# Side-chain swaps in an antibody Fv against a bacterial DUF5619 protein

The starting design is an antibody Fv modelled against a bacterial DUF5619 domain-containing protein, with the heavy chain (HC) making most of the contact and the light chain (LC) adding a little. All structures and binding effects here come from a prediction model, not from bench experiments.

Target: MTACKALTREMLSKPIDVRSPSGTVDFQTARRLAEEKARERLAEPMLLAWYDREAGTYSPKVECCDEHKPGWLVYAESRGGDVTVSVDREAYVFVFRSGP

Starting design: VH: QVQLVQSGAEVKKPGSSVKVSCKASGGTFSNLDIHWVRQAPGQGLEWMGIILIHVGQAYYNQRFKGRVTITADESTSTAYMELSSLRSEDTAVYYCARRAEPYIAGLLLDVWGQGTLVTVSS VL: DIVMTQTPLSLSVTPGQPASISCRSSQSLVDSKGKSKLHWYLQKPGQSPQLLIYEASNRFSGVPDRFSGSGSGTDFTLKISRVEAEDVGVYYCMQSSDDPLTFGQGTKLEIK

Folding the sequences together gives this model.
């Protein structure tokens, strides 16, 4: 089992910051805020990957292919993920691209 | 190694629906992105849509929007494509296929199911 | 939708002779990293498509070196240096630069 590096903000390409009203939100609320922000740039945003720092969870759970980035981030970038939303200073991160 | 096995051939009447299954074995099902591509007899390949299983969300070619539904069932490691309001022009072989892993190389659709012939006739 | 146009649509080749298939896209397939998102597939009779070449020029694992791809931007070529009987089938180019994914019309290769 290969351990990937923990996410740092410097790994993200031009992240868009969103602050929740309370500063502590659950995953579903964070996803909703991120999708709303993504729609400012994408007519039909396609969610490619996400990260939840406090829970220590992420999706997809793929093998790390790059010592400099987590596998979920590499996955998203390889599929054209070009809109990255950071909720509450990387408490959650969501990566989108334009939908079909 | 990931393998994709599809349900058998079907004959359907115009106006009805068809649901084709694609069972995955090997690998981790939730990590798969499953594409659906069809091929009319003697014709080329047409991309229908994709499901990102780990997100639980499907995305469709606009040409089929409103008629196609792509789903997945993690408990059986099976993806489904349902096409409604069938017409004779929908007669085709329907394929499921996955995107290659690892994705850094940009490989696309390296594992294909065997195909499912759907014939739509009166 | 990006339109992919293949020429020729049919090819009849004597074994041992070269073959060349052209694919042209209606817009550039170059991504932000400079990669051409153009891929080649072979569909042998009665089989599912199989990947041959990815990102214009890279051979997929197990593909013989008599297959080569070239081109960038909008103009791409697949070459077979010496055609063998096992190479018969329909060749498709496919772009993954923009959704929906689109394929060329196919080029049927036959042995004389």
């Amino acid at each position: 089992m290969t351990a990937c590096k923990a996410l740092t903000r410097e790994m993200l390409s031009k992240p868009i910051d969103v602050r929740s009203p309370s500063g502590t939100v659950d995953f579903q609320t964070a996803r909703r805020l991120a999708e709303e922000k993504a729609r400012e740039r994408l007519a039909e945003p396609m969610l490619l990957a996400w990260y939840d720092r406090e829970a220590g969870t992420y999706s997809p759970k793929v093998e790390c292919c790059d010592e400099h980035k987590p596998g979920w981030l590499v996955y998203a970038e390889s599929r054209g993920g070009d809109v990255t939303v950071s909720v509450d200073r990387e408490a959650y991160v969501f990566v989108f691209r334009s939908g079909p | 190694q990931v393998q994709l096995v599809q349900s058998g051939a079907e004959v359907k009447k115009p106006g009805s629906s068809v649901k084709v299954s694609c069972k995955a074995s090997g690998g981790t099902f939730s990590n798969l992105d499953i594409h659906w591509v069809r091929q009319a007899p003697g014709q080329g390949l047409e991309w229908m849509g994709i499901i990102l299983i780990h997100v639980g969300q499907a995305y469709y070619n606009q040409r089929f929007k409103g008629r196609v539904t792509i789903t997945a069932d993690e408990s059986t490691s099976t993806a489904y494509m349902e096409l409604s309001s069938l017409r004779s022009e929908d007669t085709a072989v329907y394929y499921c296929a996955r995107r290659a892993e690892p994705y850094i190389a940009g490989l696309l659709l390296d594992v294909w199911g065997q195909g499912t012939l759907v014939t739509v006739s009166s | 939708d990006i339109v992919m146009t293949q020429t020729p649509l049919s090819l009849s080749v004597t074994p041992g002779q070269p073959a060349s298939i052209s694919c042209r896209s209606s817009q550039s397939l170059v991504d932000s990293k400079g990669k051409s998102k153009l891929h080649w597939y072979l569909q042998k009779p009665g089989q599912s498509p199989q990947l041959l070449i990815y990102e214009a020029s890279n051979r997929f694992s197990g593909v013989p070196d008599r297959f080569s791809g070239s081109g960038s931007g909008t103009d791409f070529t697949l070459k077979i240096s010496r055609v063998e009987a096992e190479d018969v089938g329909v060749y498709y180019c496919m772009q993954s630069s923009d959704d929906p994914l689109t394929f060329g019309q196919g080029t049927k290769l036959e042995i004389k």

Numbering runs sequentially along each chain. Binder residues carry HC or LC, and all others belong to the target.

In CDR-H2, HC Leu52, HC Val55 and HC Tyr59 cover the hydrophobic strand from Met46 to Leu48, while HC His54 hydrogen-bonds alongside. HC Asp33 meets the helical residues Tyr75 and Arg79, CDR-H3 lies close by, and CDR-L3 reaches Arg97 and Pro100. Each trial modifies the best design so far, called the reference.

1. HC Leu52 to Lys comes with HC Tyr103 to Arg. The leucine rests on Met46 and Leu48, the tyrosine on Tyr75. As a result of these swaps, much predicted affinity is lost. No reliable pose emerges, perhaps because charges now replace two packing side chains.

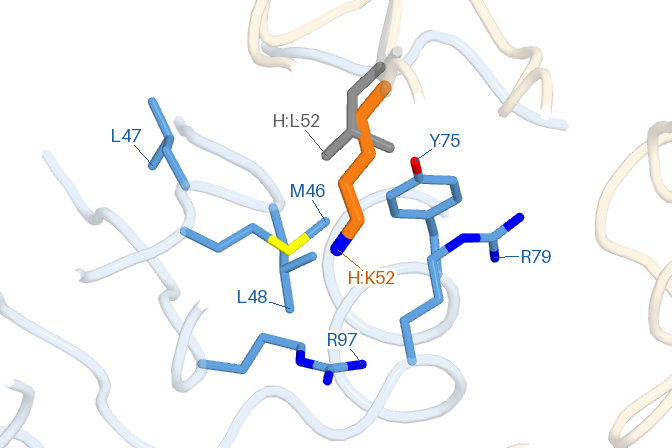
HC Leu52 (gray) to Lys (orange), laid onto the earlier pose, with target residues including Met46, Leu47 and Leu48 in blue. Dashes in these pictures mark polar contacts in a single prediction; the discussion ignores those that don't recur across predictions.

2. LC Asp99 to Ile replaces a CDR-L3 residue that forms a salt bridge with Arg97 and touches Pro100. By the model's reckoning, this variant is a stronger binder, and it becomes the reference. The isoleucine lies against Met46, Arg97 and Pro100, while LC Asp98 takes over the salt bridge. The likely benefit is added nonpolar contact with the charge still paired.

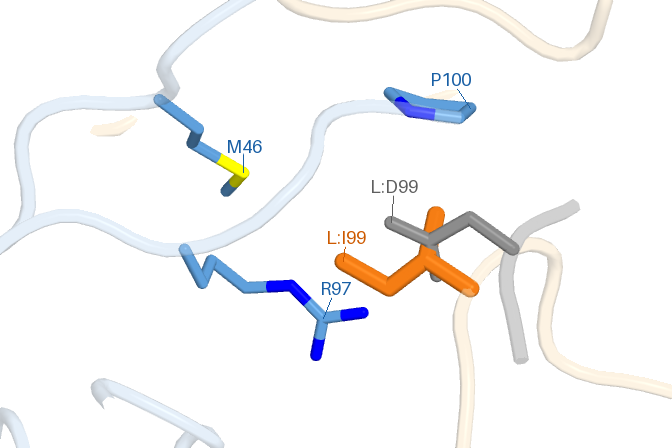
LC Asp99 to Ile, with Met46, Arg97 and Pro100.

3. HC His54 to Leu changes a residue that hydrogen-bonds to Ser59 and the Leu48 backbone and sits against Pro60 and Tyr75. The predicted effect on binding is strongly unfavorable. Leucine still touches Pro60 and Tyr75, but the pose shifts and HC Asp33 leaves Tyr75. The missing hydrogen bonds probably help position the loop.

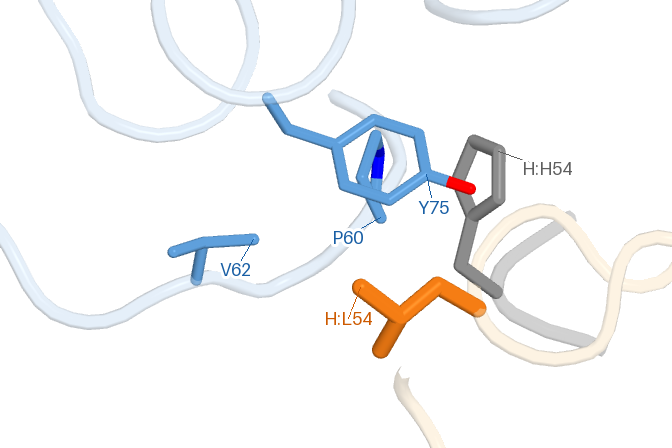
HC His54 to Leu near Pro60, Val62 and Tyr75, with the old binder laid onto the new pose.

4. HC Asp33 to Tyr is paired with LC Ser97 to Glu. The CDR-H1 aspartate hydrogen-bonds to Tyr75 and pairs with Arg79, while the serine only grazes Arg97. Relative to the reference, the pair seems to strongly disfavor complex formation in the model, which finds no dependable pose. A bulky neutral ring replacing a small acid could explain this, though the LC swap may contribute.

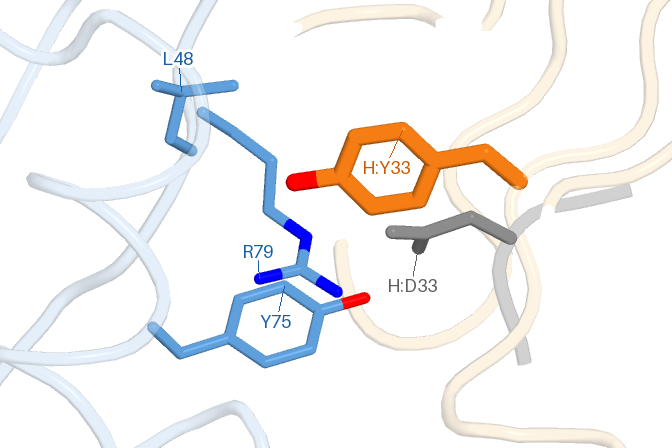
HC Asp33 to Tyr, with Leu48, Tyr75 and Arg79.

5. HC Gln57 to Tyr accompanies LC Lys33 to His. The CDR-H2 glutamine hydrogen-bonds to Arg31, and the CDR-L1 lysine has no consistent partner. Predicted affinity decreases sharply. The variant cannot be placed with confidence, and the sparse original contacts do not explain so large a drop.

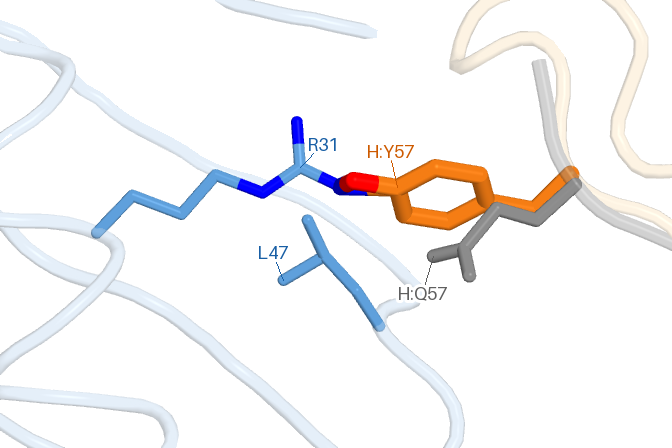
HC Gln57 to Tyr, with Arg31 and Leu47.

6. HC His54 to Asp and LC Lys33 to Ser replace the histidine bonded to Leu48 and Ser59 and that same unengaged lysine. The result is a large loss of computed affinity. The Fv adopts a different pose, with HC Asp54 bridging to Arg19 and Arg89 and LC Ser33 still free. New salt bridges need not mean a better interface when the original fit is gone.

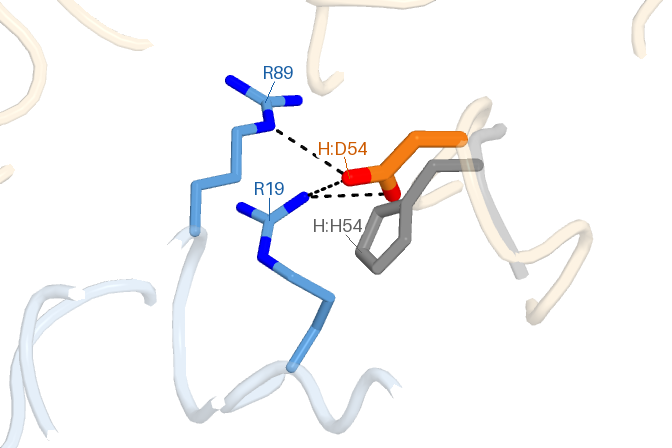
HC His54 to Asp near Arg19 and Arg89, with the old binder laid onto the new pose.

7. HC His54 to Tyr is combined with HC Arg99 to Trp. The histidine links Leu48, Ser59, Pro60 and Tyr75, while the CDR-H3 arginine just brushes Arg79. The model reckons this a weaker binder than the reference. HC Tyr54 hydrogen-bonds to Leu48, Ser59 and Tyr75, and HC Trp99 hardly reaches Arg79. HC Asp33 loses its packing against Tyr75, so the extra bulk may disturb the fit.

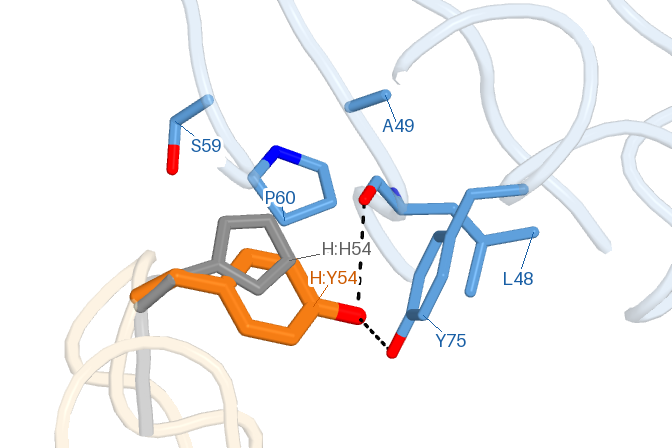
HC His54 to Tyr, with Leu48, Ser59, Pro60 and Tyr75.

8. HC Leu52 to His and HC Tyr59 to Leu both fall in CDR-H2. The original leucine covers Met46 and Leu48, and the tyrosine contacts Met46 and Pro100 and hydrogen-bonds to the Leu47 backbone. The prediction for binding is very unfavorable, with no trustworthy pose. A more polar residue and a smaller one plausibly cover this hydrophobic strand less well.

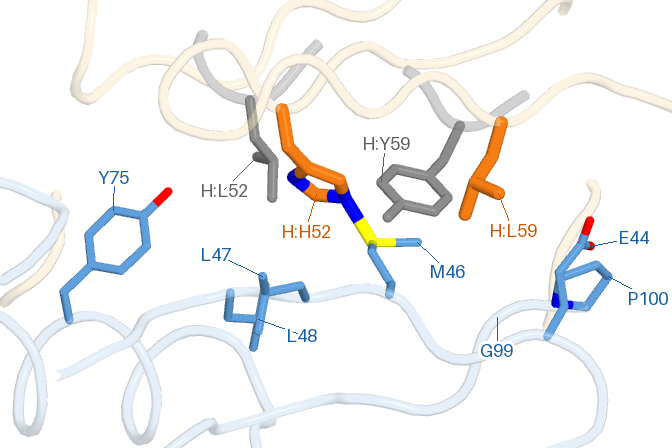
HC Leu52 to His and HC Tyr59 to Leu, with Met46, Leu47, Leu48 and Pro100.

9. HC Val55 to Leu comes with LC Ile99 to Met. The valine touches Leu47, and the isoleucine touches Met46, Arg97 and Pro100. In the model, the pair seems to strongly favor complex formation, and both swaps enter the reference. HC Leu55 reaches Leu48 as well as Leu47, while LC Met99 keeps the same three partners. HC Tyr103 gains a hydrogen bond to the Glu63 backbone, and LC Asp98 loses its salt bridge. Fuller hydrophobic packing is a likely reason, but neither swap can be credited alone.

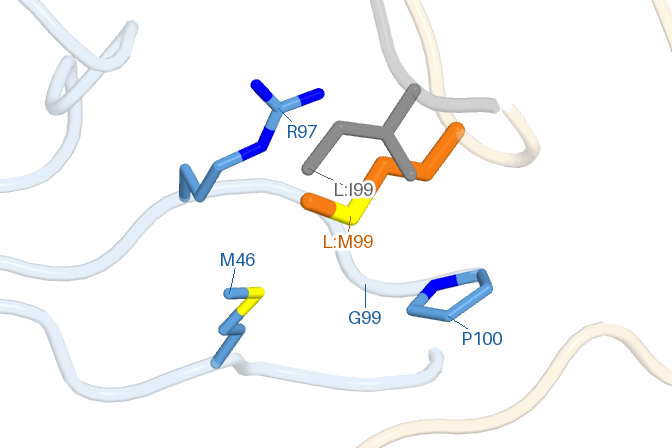
LC Ile99 to Met, with Met46, Arg97, Gly99 and Pro100.

10. HC Ala105 to Val enlarges a CDR-H3 residue that skims Ser78. Predicted affinity is roughly maintained, and the reference stays. The valine finds no lasting contact, so this side chain probably contributes little.

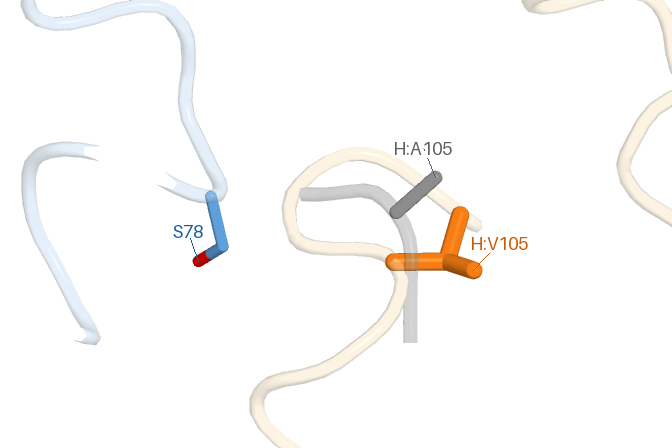
HC Ala105 to Val, with Ser78.

11. HC His54 to Ser is paired with LC Met99 to Leu. Here the histidine hydrogen-bonds to Leu48, Ser59 and Tyr75, and the methionine lies against Met46, Arg97 and Pro100. With these swaps, modelled affinity is lost. HC Ser54 holds Ser59 and Pro60 but gives up Leu48 and Tyr75, and LC Leu99 drops Arg97. Shorter reach at either position could be responsible.

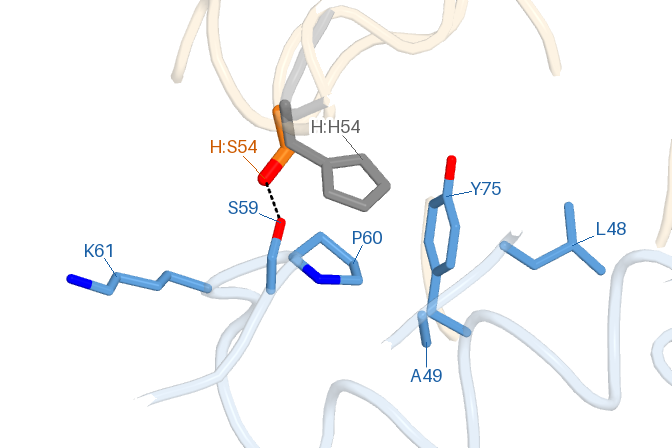
HC His54 to Ser, with Leu48, Ser59, Pro60 and Tyr75.

12. HC Asp33 to Asn accompanies LC Ser97 to Tyr. The aspartate engages Tyr75 and Arg79, and the serine sits at the fringe of Arg97. By the model's estimate, this is a far weaker binder. HC Asn33 hydrogen-bonds to both partners but makes no salt bridge, while the HC-independent contacts grow: the LC Tyr97 backbone and LC Asp98 both engage Arg97. The lost charge looks the likelier cause, although it is not tested alone.

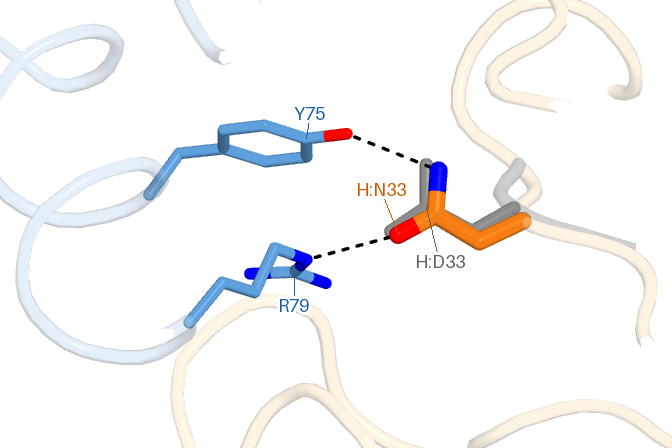
HC Asp33 to Asn, with Tyr75 and Arg79.

13. HC Asn31 to Tyr joins HC His54 to Lys. The CDR-H1 asparagine bonds to the Lys61 backbone and touches Val62, and the histidine bonds to Leu48, Ser59 and Tyr75. The computed effect on binding is strongly unfavorable. In a shifted pose, HC Tyr31 makes only glancing contact, and HC Lys54 lies along Pro60, Val62 and Tyr75. Losing hydrogen bonds at both positions probably lets the Fv slip.

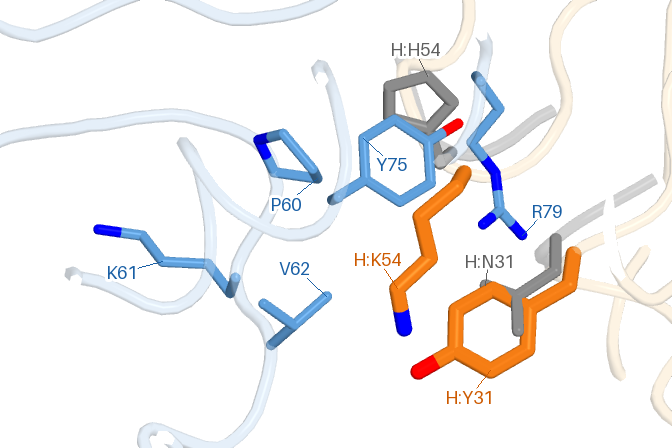
HC His54 to Lys and HC Asn31 to Tyr near Pro60, Lys61, Val62 and Tyr75, with the old binder laid onto the new pose.

14. HC Gln57 to Glu comes with HC Arg99 to Asp. The glutamine now only brushes Arg31, and the arginine presses against the similarly charged Arg79. Relative to the reference, the pair is predicted to favor complex formation, and both are carried forward. HC Glu57 forms a salt bridge with Arg31, and HC Asp99 forms one with Arg79. The HC Ala100 backbone also bonds to Arg79, and HC Pro102 settles on Val74 and Tyr75. Turning repulsion into attraction plausibly seats CDR-H3 closer to the helix.

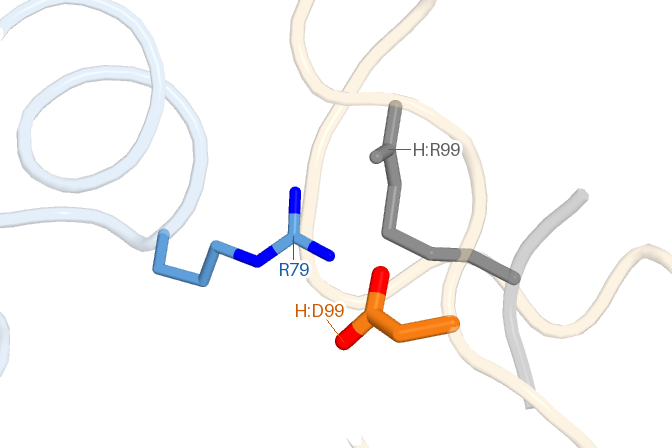
HC Arg99 to Asp, with Arg79.

15. LC Ser97 to Thr adds a methyl group to a residue in faint contact with Arg97. Expected affinity holds about level, and the swap is not kept. The threonine is just as peripheral, which probably explains why.

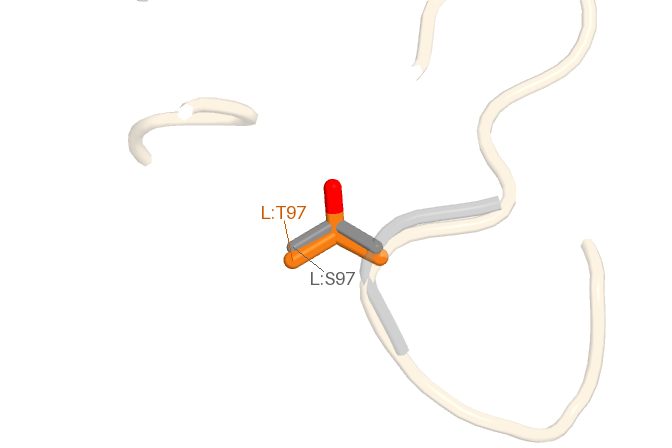
LC Ser97 to Thr, with no target residue near enough to draw.

16. HC Asn31 to Trp is combined with HC Tyr59 to Met. The asparagine bonds to the Lys61 backbone, and the tyrosine rests on Met46 and Pro100. Predicted affinity is lost as a result. HC Trp31 leans on Lys61 without that bond, and HC Met59 keeps both partners. The cost may lie in the missing hydrogen bond, the loss of the tyrosine ring, or both.

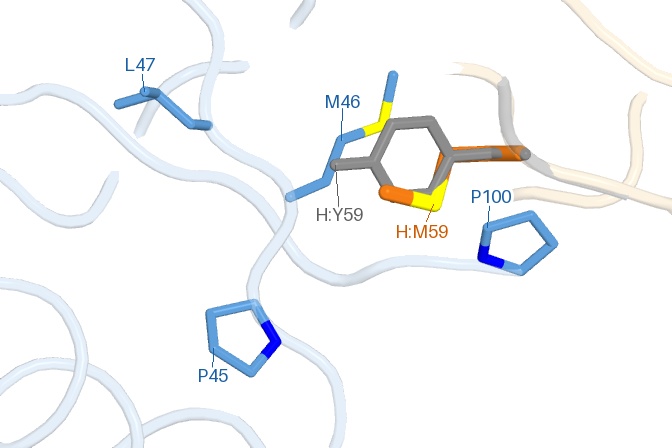
HC Tyr59 to Met, with Pro45, Met46, Leu47 and Pro100.

17. HC Glu57 to Gln is paired with HC Ala100 to Ser. The glutamate pairs with Arg31, and the alanine's backbone bonds to Arg79. The model rates this about as good a binder as the reference, which stays. The backbone bond survives, while the Arg31 salt bridge and the LC Met99 contact with Arg97 disappear. Unless the serine compensates, this suggests that HC Asp99 supplies most of the gain in trial 14.

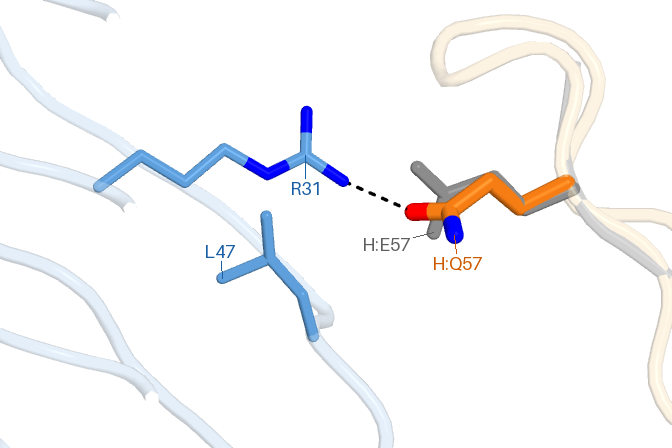
HC Glu57 to Gln, with Arg31 and Leu47.

18. HC Tyr103 to Lys accompanies LC Lys33 to Tyr. The HC tyrosine grazes Cys65, and the LC lysine now pairs with Glu77 while lying near Lys69. The swaps seem to leave modelled complex formation essentially unaffected, and neither is kept. HC Lys103 rests on Cys65, and LC Tyr33 contacts Glu77 and hydrogen-bonds to the Gly81 backbone. These contacts may simply offset the lost salt bridge.

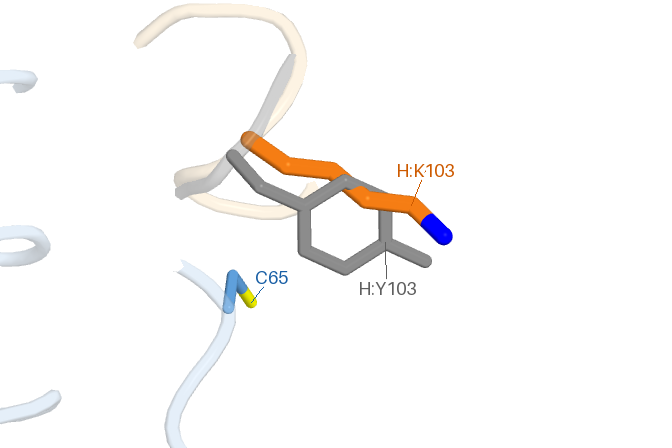
HC Tyr103 to Lys, with Cys65.

The best design overall is the one from trial 14, which differs from the start by HC Val55 to Leu, HC Gln57 to Glu, HC Arg99 to Asp and LC Asp99 to Met. It is predicted to bind far better than the start, with a confidently modelled interface.

Final design: VH: QVQLVQSGAEVKKPGSSVKVSCKASGGTFSNLDIHWVRQAPGQGLEWMGIILIHLGEAYYNQRFKGRVTITADESTSTAYMELSSLRSEDTAVYYCARDAEPYIAGLLLDVWGQGTLVTVSS VL: DIVMTQTPLSLSVTPGQPASISCRSSQSLVDSKGKSKLHWYLQKPGQSPQLLIYEASNRFSGVPDRFSGSGSGTDFTLKISRVEAEDVGVYYCMQSSDMPLTFGQGTKLEIK

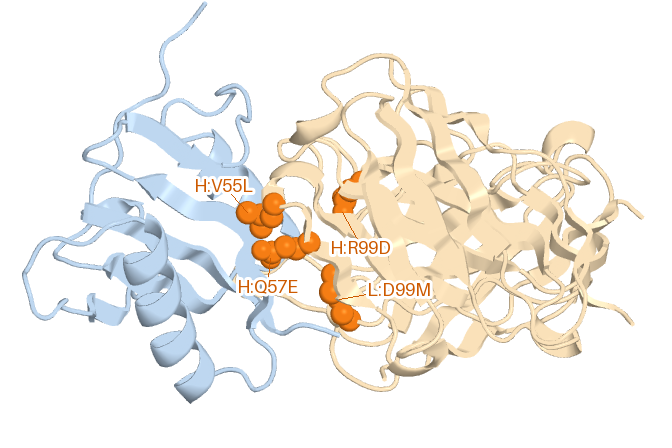
The whole final complex, with the target pale blue, the binder pale orange and side chains that differ from the start as orange spheres.

The predictions favor hydrophobic cover over Met46, Leu47, Leu48 and Pro100, supplied by HC Leu52, HC Leu55, HC Tyr59 and LC Met99. They also favor small acids, HC Asp33 and HC Asp99, around Arg79. Between these patches they prefer hydrogen bonding from HC Asn31 and especially HC His54: every variant lacking that histidine fares worse, although only leucine is tried alone.

HC Glu57 pairs with Arg31 but appears optional, and modest changes at HC Ala105 and LC Ser97 make little predicted difference. The things to avoid, inferred mostly from paired swaps, are positive charge facing Arg79, a neutral replacement for HC Asp33, polar residues in place of HC Leu52, and bulk that displaces hydrogen bonds to the target's backbone.